Interviewer: The target is heat shock protein HslJ from Sinobacterium.

Target sequence: MKKILLAALIASTAACSQLNGVTDMMSSDSLVGKWDISSINNEAVNEDSKAYIEFGKDGKVHGNSSCNNFTGGFDIAKMGLDFGPIAGTRKLCDNAANLQETKLLQALPKVSDYGIEDGGLVLKDAEGNTLVKAQRQ

Starting nanobody, numbered sequentially: EVQLVESGGGLVQTGGSLRLSCTASGSISIFDAMGWYRQVPGTQYELVAGIDDDGGTNYEDSVKGRFTISRDNAKNTLYLQMNSLKPEDTGMYYCAGLNYAAAKMSWGQGTQVTVSS

Folding the sequences together gives this model.
């Protein structure tokens, strides 16, 4: 009698836990989409910058630094944000674009968290320092 | 700090050829990409040609088919073979190297190329 009631209650709590897991994955929809990068390490991007980052529902990320394209994976299952390895082309462009790209590619691996407020994205390191700011397209 | 020194510039007639060399004071393998830029005084620097550490190349449209970039890591040297030169190729040519880890462009002091009609 008591063991059967405990098993039913555990199943109910397990179902609630599963719903929370699904809800957390579905709440990543606010991150999904294309974001125009506005600053890197609290420095504004170049005036002619077309740099962006796009998060897919499939856990893939891609973008452009204004010079080269880049791609990778991302994971938010732990209520943070982690990028996998970032790959991309390595052509040279003008000097300002080359330096901006380098700063962006150094910043992305340090990301461990994100925040979204008023259509703005902030990517943060483990200490809560701002690494990248972007605006929803 | 790796220093870059260009040589091989000079005066040449239209249709002529020049080969630029850029010799590094240390290993050029520290650069993720190297390239040649040019400037006419009072203008912005323009990329002429780039080469990455895997040998991938990119060229400005106006030099495609005429210029060839190459690098020799054993000699720590970057080259630009310039054929079929035109008066609009006149400028100061700079060797540059991009180090992603250092977030730094290293620049040579330039070599003058002058193409006469």
């Amino acid at each position: 009698m008591k063991k059967i009631l405990l098993a039913a209650l555990i199943a109910s709590t397990a179902a609630c836990s599963q719903l929370n897991g699904v809800t957390d994955m579905m709440s990543s929809d606010s991150l999904v989409g294309k974001w125009d990068i506005s600053s890197i390490n609290n420095e504004a991007v170049n005036e002619d910058s077309k740099a962006y980052i796009e998060f897919g529902k499939d856990g893939k990320v891609h973008g452009n630094s204004s010079c080269n394209n880049f791609t990778g994976g991302f994971d938010i299952a732990k209520m943070g944000l982690d990028f996998g390895p970032i790959a991309g082309t390595r052509k040279l462009c003008d000097n300002a674009a080359n330096l901006q790209e380098t700063k962006l590619l150094q910043a992305l691996p340090k990301v461990s968290d994100y925040g979204i407020e008023d259509g703005g994205l902030v990517l943060k390191d483990a200490e809560g320092n701002t690494l990248v700011k972007a605006q929803r397209q | 700090e790796v220093q870059l020194v260009e040589s091989g510039g000079g005066l040449v007639q239209t249709g002529g050829s020049l080969r630029l060399s850029c010799t590094a004071s240390g290993s050029i393998s520290i650069f993720d990409a190297m390239g040649w830029y040019r400037q006419v005084p009072g203008t912005q620097y323009e990329l002429v040609a780039g080469i990455d550490d895997d040998g991938g190349t990119n060229y400005e449209d106006s030099v495609k088919g005429r210029f060839t970039i190459s690098r020799d890591n054993a000699k720590n040297t970057l080259y630009l073979q310039m054929n079929s030169l035109k008066p609009e190729d006149t400028g100061m040519y700079y060797c540059a190297g991009l180090n992603y880890a250092a977030a730094k462009m290293s620049w040579g002091q330039g070599t003058q190329v002058t193409v006469s009609s």

Designer: All structures and binding outcomes here are computed predictions, with none measured experimentally.

Interviewer: What does M105T do in the binder's CDR3?

Designer: Met105 grazes the target's Asn95, Asn98 and Leu99. The predicted effect is neutral. Thr105 hydrogen-bonds to target Asn95, apparently too little by itself, so the starting design remains the template, the best so far.

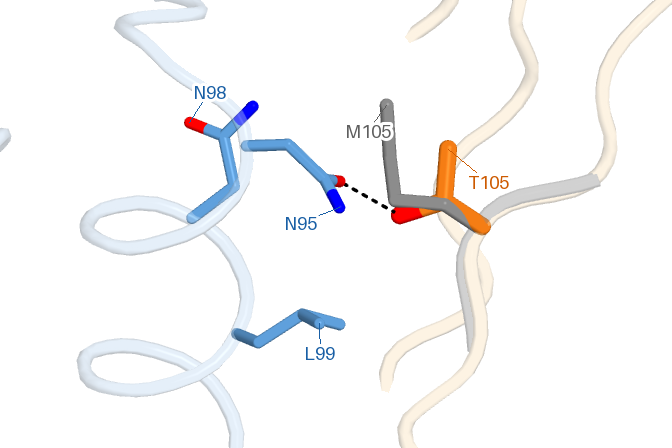
M105T near target Asn95, Asn98 and Leu99, with the old side chain gray, the new orange and target residues blue. Here and below, any dashes link polar atoms that lie close in one sampled model; the text counts only contacts that most of the models share.

Interviewer: And M105T together with D52W in CDR2?

Designer: Asp52 just reaches target Arg90, and Met105 has those same light contacts. This mutant outperforms the template in silico and replaces it. Trp52 rests against target Arg90 and Lys91, Thr105 bonds to Asn95 again, and binder Leu98 loses target Leu92. Since M105T alone is neutral, the gain probably comes from the broad indole covering two long side chains.

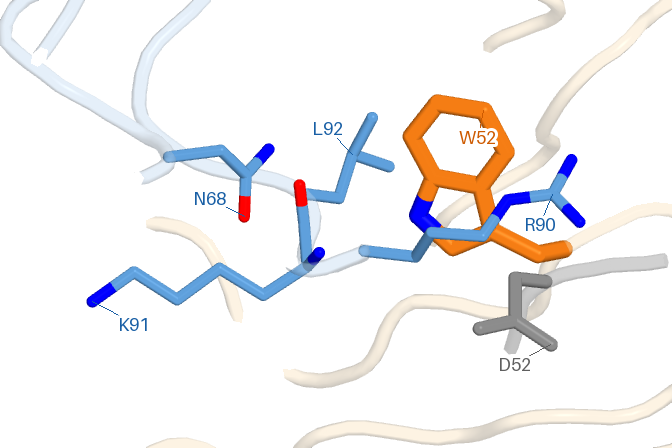
D52W near target Arg90, Lys91 and Leu92.

Interviewer: What about N58D, also in CDR2?

Designer: Asn58 lies against target Lys91 and hydrogen-bonds to the Leu92 backbone. The modelled interface deteriorates sharply. Asp58 keeps the bond but loses the Lys91 packing, despite their opposite charges, suggesting that this loop prefers the neutral amide.

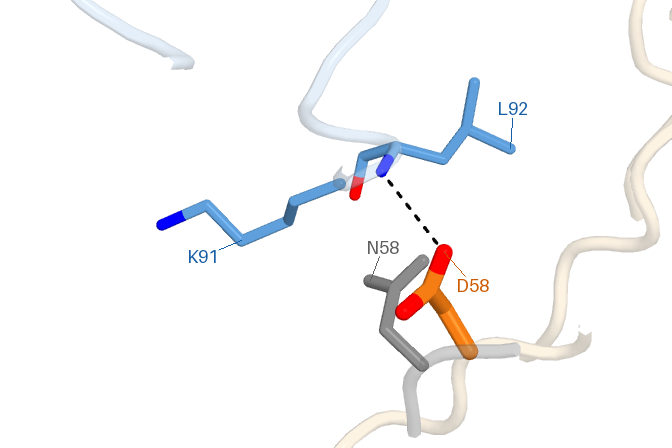
N58D beside target Lys91 and Leu92.

Interviewer: How does L98A fare in CDR3?

Designer: The binder's Leu98 sits against the target's Asn98. The predicted effect is strongly negative, and no reliable binding pose emerges. Alanine may leave a hollow where leucine supports the target helix.

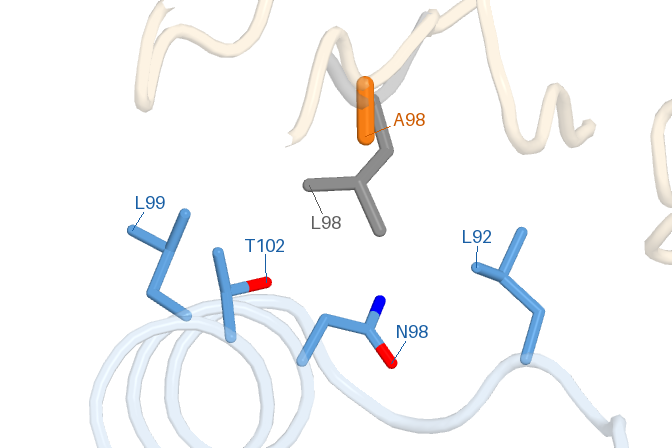
L98A overlaid on the earlier pose, near target Leu92, Asn98, Leu99 and Thr102.

Interviewer: And G50A in CDR2?

Designer: Gly50 brushes target Leu92. The mutant underperforms badly in silico and cannot be placed with confidence. Even a methyl may crowd that leucine, or the binder's backbone may need glycine here.

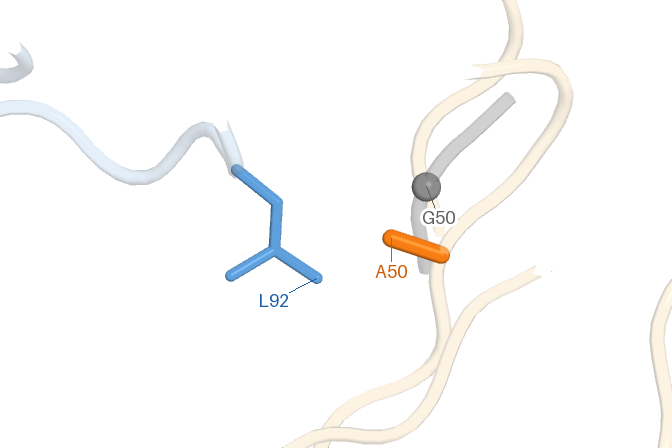
G50A beside target Leu92.

Interviewer: What happens with Y100R in CDR3?

Designer: Tyr100 hydrogen-bonds to target Glu101, leans on Thr102 and bonds through its backbone to Gln106. The modelled interface improves, and the swap joins the template. Arg100 keeps the latter two contacts and adds none, so contacts alone don't explain the gain. Its positive charge may suit the nearby Glu101.

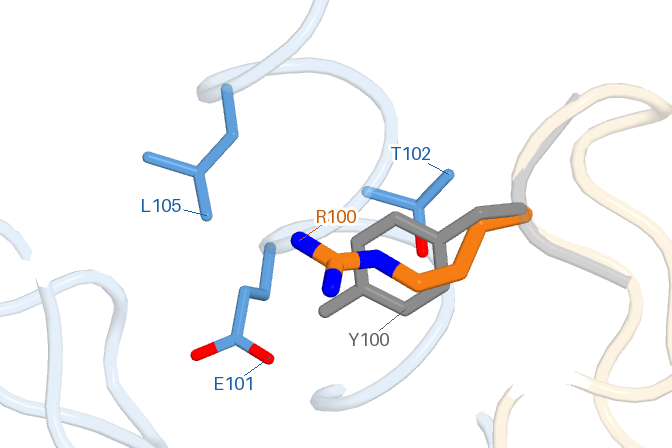
Y100R near target Glu101, Thr102 and Leu105.

Interviewer: What does N58S do?

Designer: Asn58 holds target Lys91 and the Leu92 backbone. Here the predicted effect is heavily negative. Ser58 scarcely reaches Leu92, probably being too short for the hydrogen bond. Binder Trp52 trades target Lys91 for Leu92 and the Arg90 backbone, while binder Tyr37 and Leu98 lose packing.

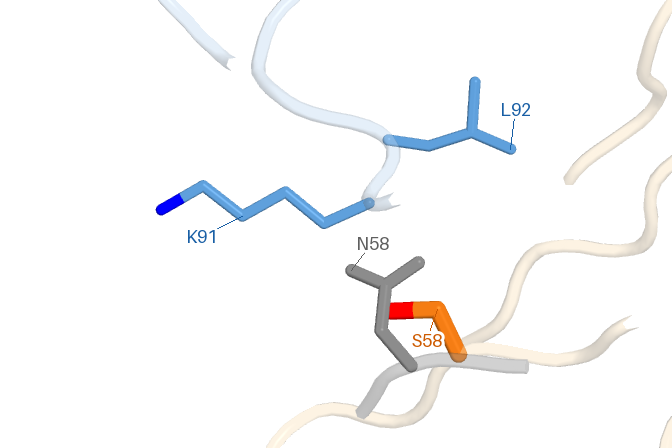
N58S beside target Lys91 and Leu92.

Interviewer: And A33V in CDR1?

Designer: Ala33 makes only glancing contact with target Leu92. The modelled interface deteriorates severely. Val33 presses against that leucine, but binder Trp52, Leu98 and Thr105 lose their packing with target Lys91, Asn98 and Asn95, respectively. The added bulk may wedge the surfaces apart.

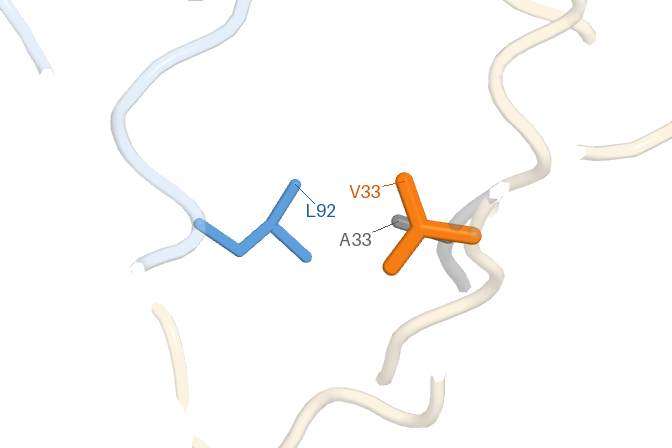
A33V beside target Leu92.

Interviewer: How about G50Y with A103P in CDR3?

Designer: Gly50 skims target Leu92, and Ala103 skims target Leu99, Thr102 and Gln106. The pair underperforms greatly in silico, with no dependable pose. Tyrosine could overfill a tight space and proline could distort CDR3, but this mutant cannot separate them.

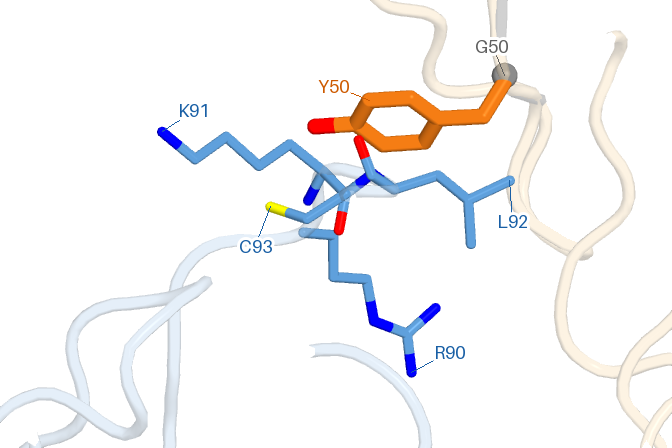
G50Y overlaid on the earlier pose, near target Arg90, Lys91, Leu92 and Cys93.

Interviewer: What does D53N change in CDR2?

Designer: Asp53 forms a salt bridge with target Arg90. The modelled interface holds about steady, and the template stays. Asn53 hardly contacts Arg90, but the binder's neighbouring Asp54 may satisfy that charge.

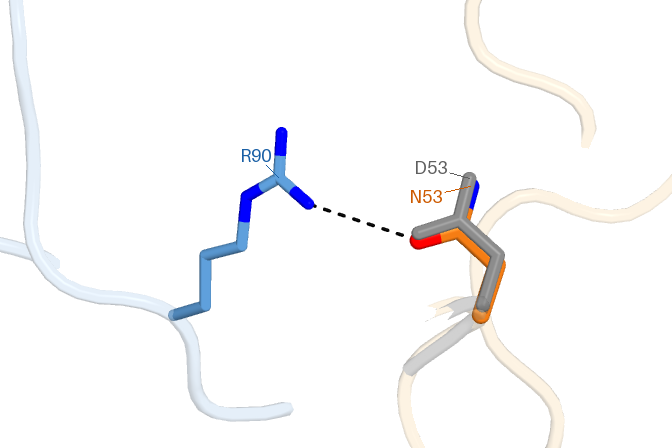
D53N beside target Arg90.

Interviewer: And W52D with R100M?

Designer: Trp52 covers target Arg90 and Lys91, while Arg100 meets target Thr102 and Gln106. The predicted effect is very negative. Asp52 packs against Arg90 only, and binder Tyr37 loses target Leu92. Met100 keeps arginine's contacts and adds target Leu105. Losing the indole, the positive charge or both could be responsible.

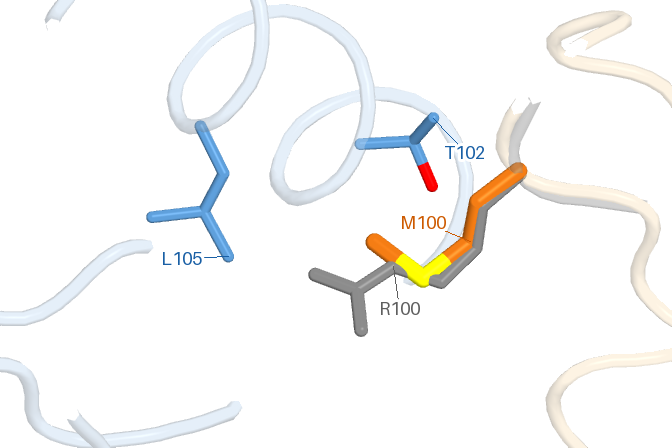
R100M near target Thr102 and Leu105.

Interviewer: What about N58Q with R100Y?

Designer: Asn58 engages target Lys91 and Leu92, and Arg100 engages target Thr102 and Gln106. In silico, the mutant underperforms by a wide margin. Gln58 bonds to and lies against Leu92 but leaves Lys91, while Tyr100 regains target Glu101. Elsewhere in the binder, Trp52 and Ala101 gain contacts, but Tyr37, Leu98 and Thr105 lose packing. Tyrosine undoes an earlier gain, and the longer glutamine probably shifts the fit too.

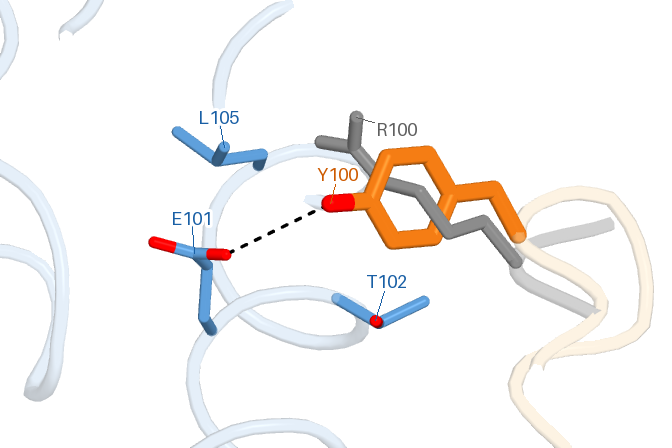
R100Y near target Glu101, Thr102 and Leu105.

Interviewer: And R100F alone?

Designer: Arg100 rests on target Thr102, its backbone bonded to Gln106. The modelled interface deteriorates. Phe100 keeps both contacts, so the cause may instead be lost attraction to target Glu101.

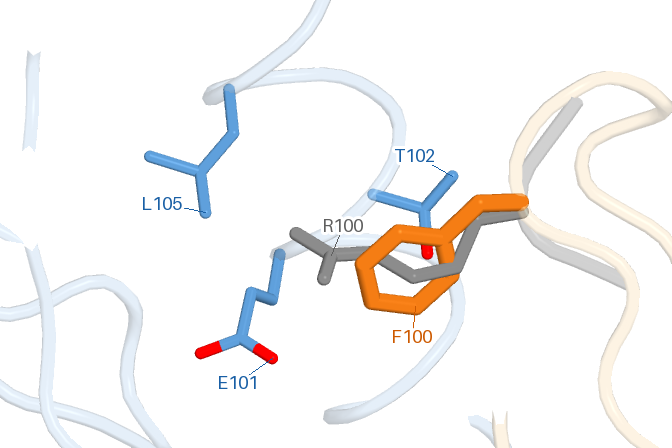
R100F near target Glu101, Thr102 and Leu105.

Interviewer: How do G50Y and R100Y fare together?

Designer: Gly50 lies at the edge of target Leu92, and Arg100 contacts target Thr102 and Gln106. The predicted effect is sharply negative, leaving the pose uncertain. This is the earlier Tyr100 template plus G50Y, which points to Tyr50, probably through crowding.

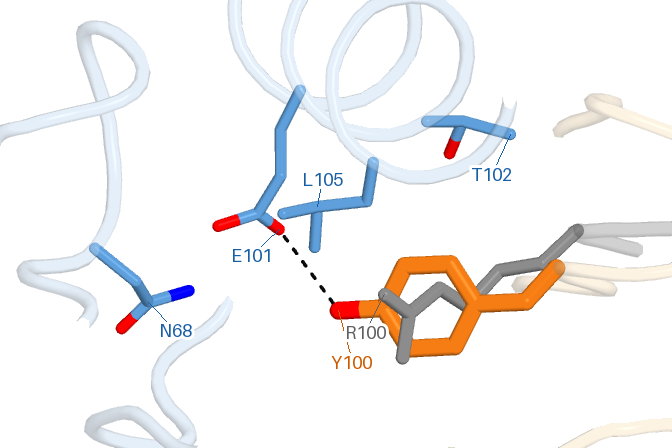
R100Y near target Asn68, Glu101, Thr102 and Leu105.

Interviewer: What does D54N do in CDR2?

Designer: Asp54 also makes a salt bridge with target Arg90. The mutant roughly matches the template in silico and is not kept. Asn54 only grazes Arg90, suggesting that either aspartate can cover for the other.

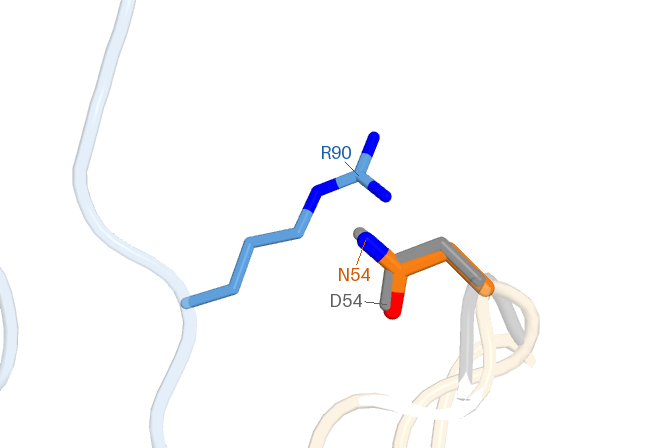
D54N beside target Arg90.

Interviewer: And A103V?

Designer: Ala103 lightly touches target Leu99, Thr102 and Gln106. The predicted effect is positive, making this the new template. Val103 nestles against the target's Thr102 and Lys103, its branched side chain probably filling spare room along the helix.

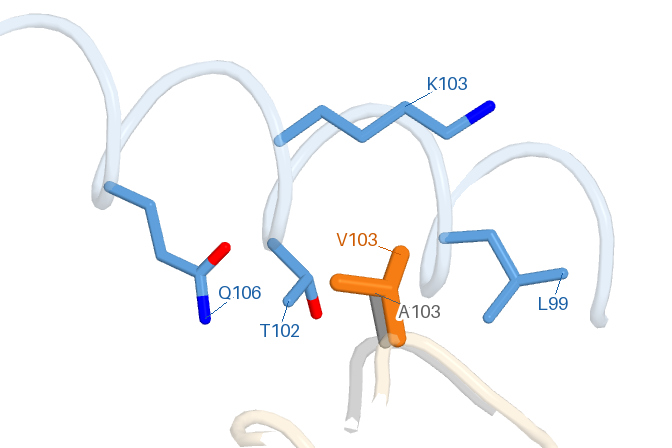
A103V near target Leu99, Thr102, Lys103 and Gln106.

Interviewer: What about N58K with L98I?

Designer: Asn58 contacts target Lys91 and Leu92, and Leu98 abuts target Asn98. The modelled interface deteriorates drastically, with no trustworthy pose. Lysine may repel Lys91, and isoleucine's earlier branch may fit poorly, but neither swap is isolated.

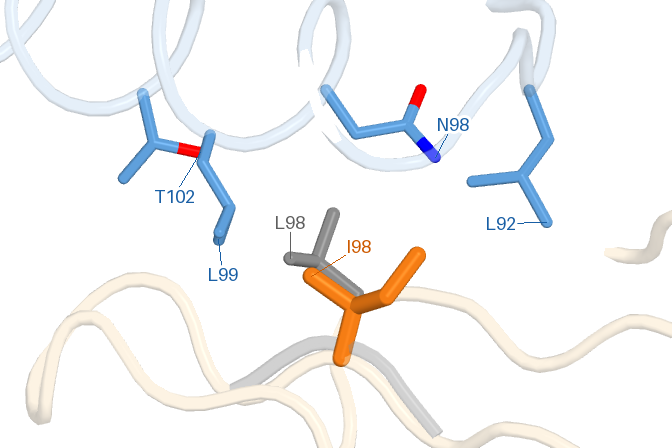
L98I overlaid on the earlier pose, near target Leu92, Asn98, Leu99 and Thr102.

Interviewer: Which design is best overall?

Designer: The one carrying D52W, Y100R, A103V and M105T. It far outperforms the start in silico, with a confidently predicted interface.

Final sequence: EVQLVESGGGLVQTGGSLRLSCTASGSISIFDAMGWYRQVPGTQYELVAGIWDDGGTNYEDSVKGRFTISRDNAKNTLYLQMNSLKPEDTGMYYCAGLNRAAVKTSWGQGTQVTVSS

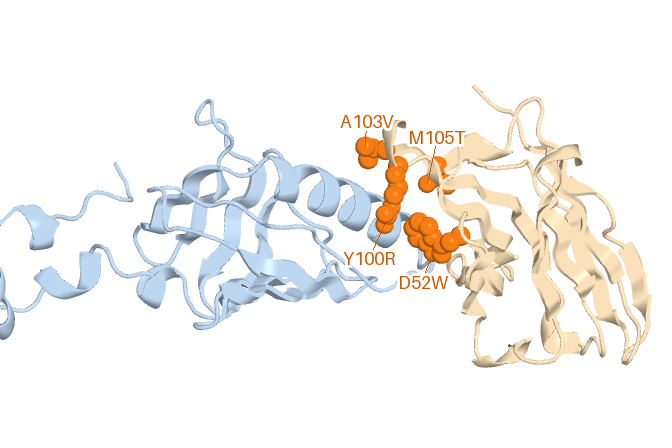
The final complex, target pale blue and binder pale orange, with side chains changed from the start as orange spheres.

Interviewer: What does this target want from a binder?

Designer: Along the target loop from Arg90 to Cys93, the predictions favor a broad aromatic at binder position 52 and asparagine at 58. The framework's Tyr37 and Leu47 pack around target Leu92, with Tyr37 also bonding to target Asn98 and the Cys93 backbone. Binder Asp53 and Asp54 pair with Arg90, though either can become asparagine singly.

Along the target helix, they favor binder Leu98 against Asn98, a compact hydrophobic Val103, and Arg100, which forms a salt bridge with target Glu101 in the final model. Binder Thr105 and Trp107 meet target Asn95, although threonine brings no clear gain alone.

The predictions argue against enlarging binder Gly50 or Ala33, replacing Asn58, trimming Leu98 or removing the charge at 100. Extra bulk appears to suit the helix beside binder position 103, while the space around target Leu92 seems already full.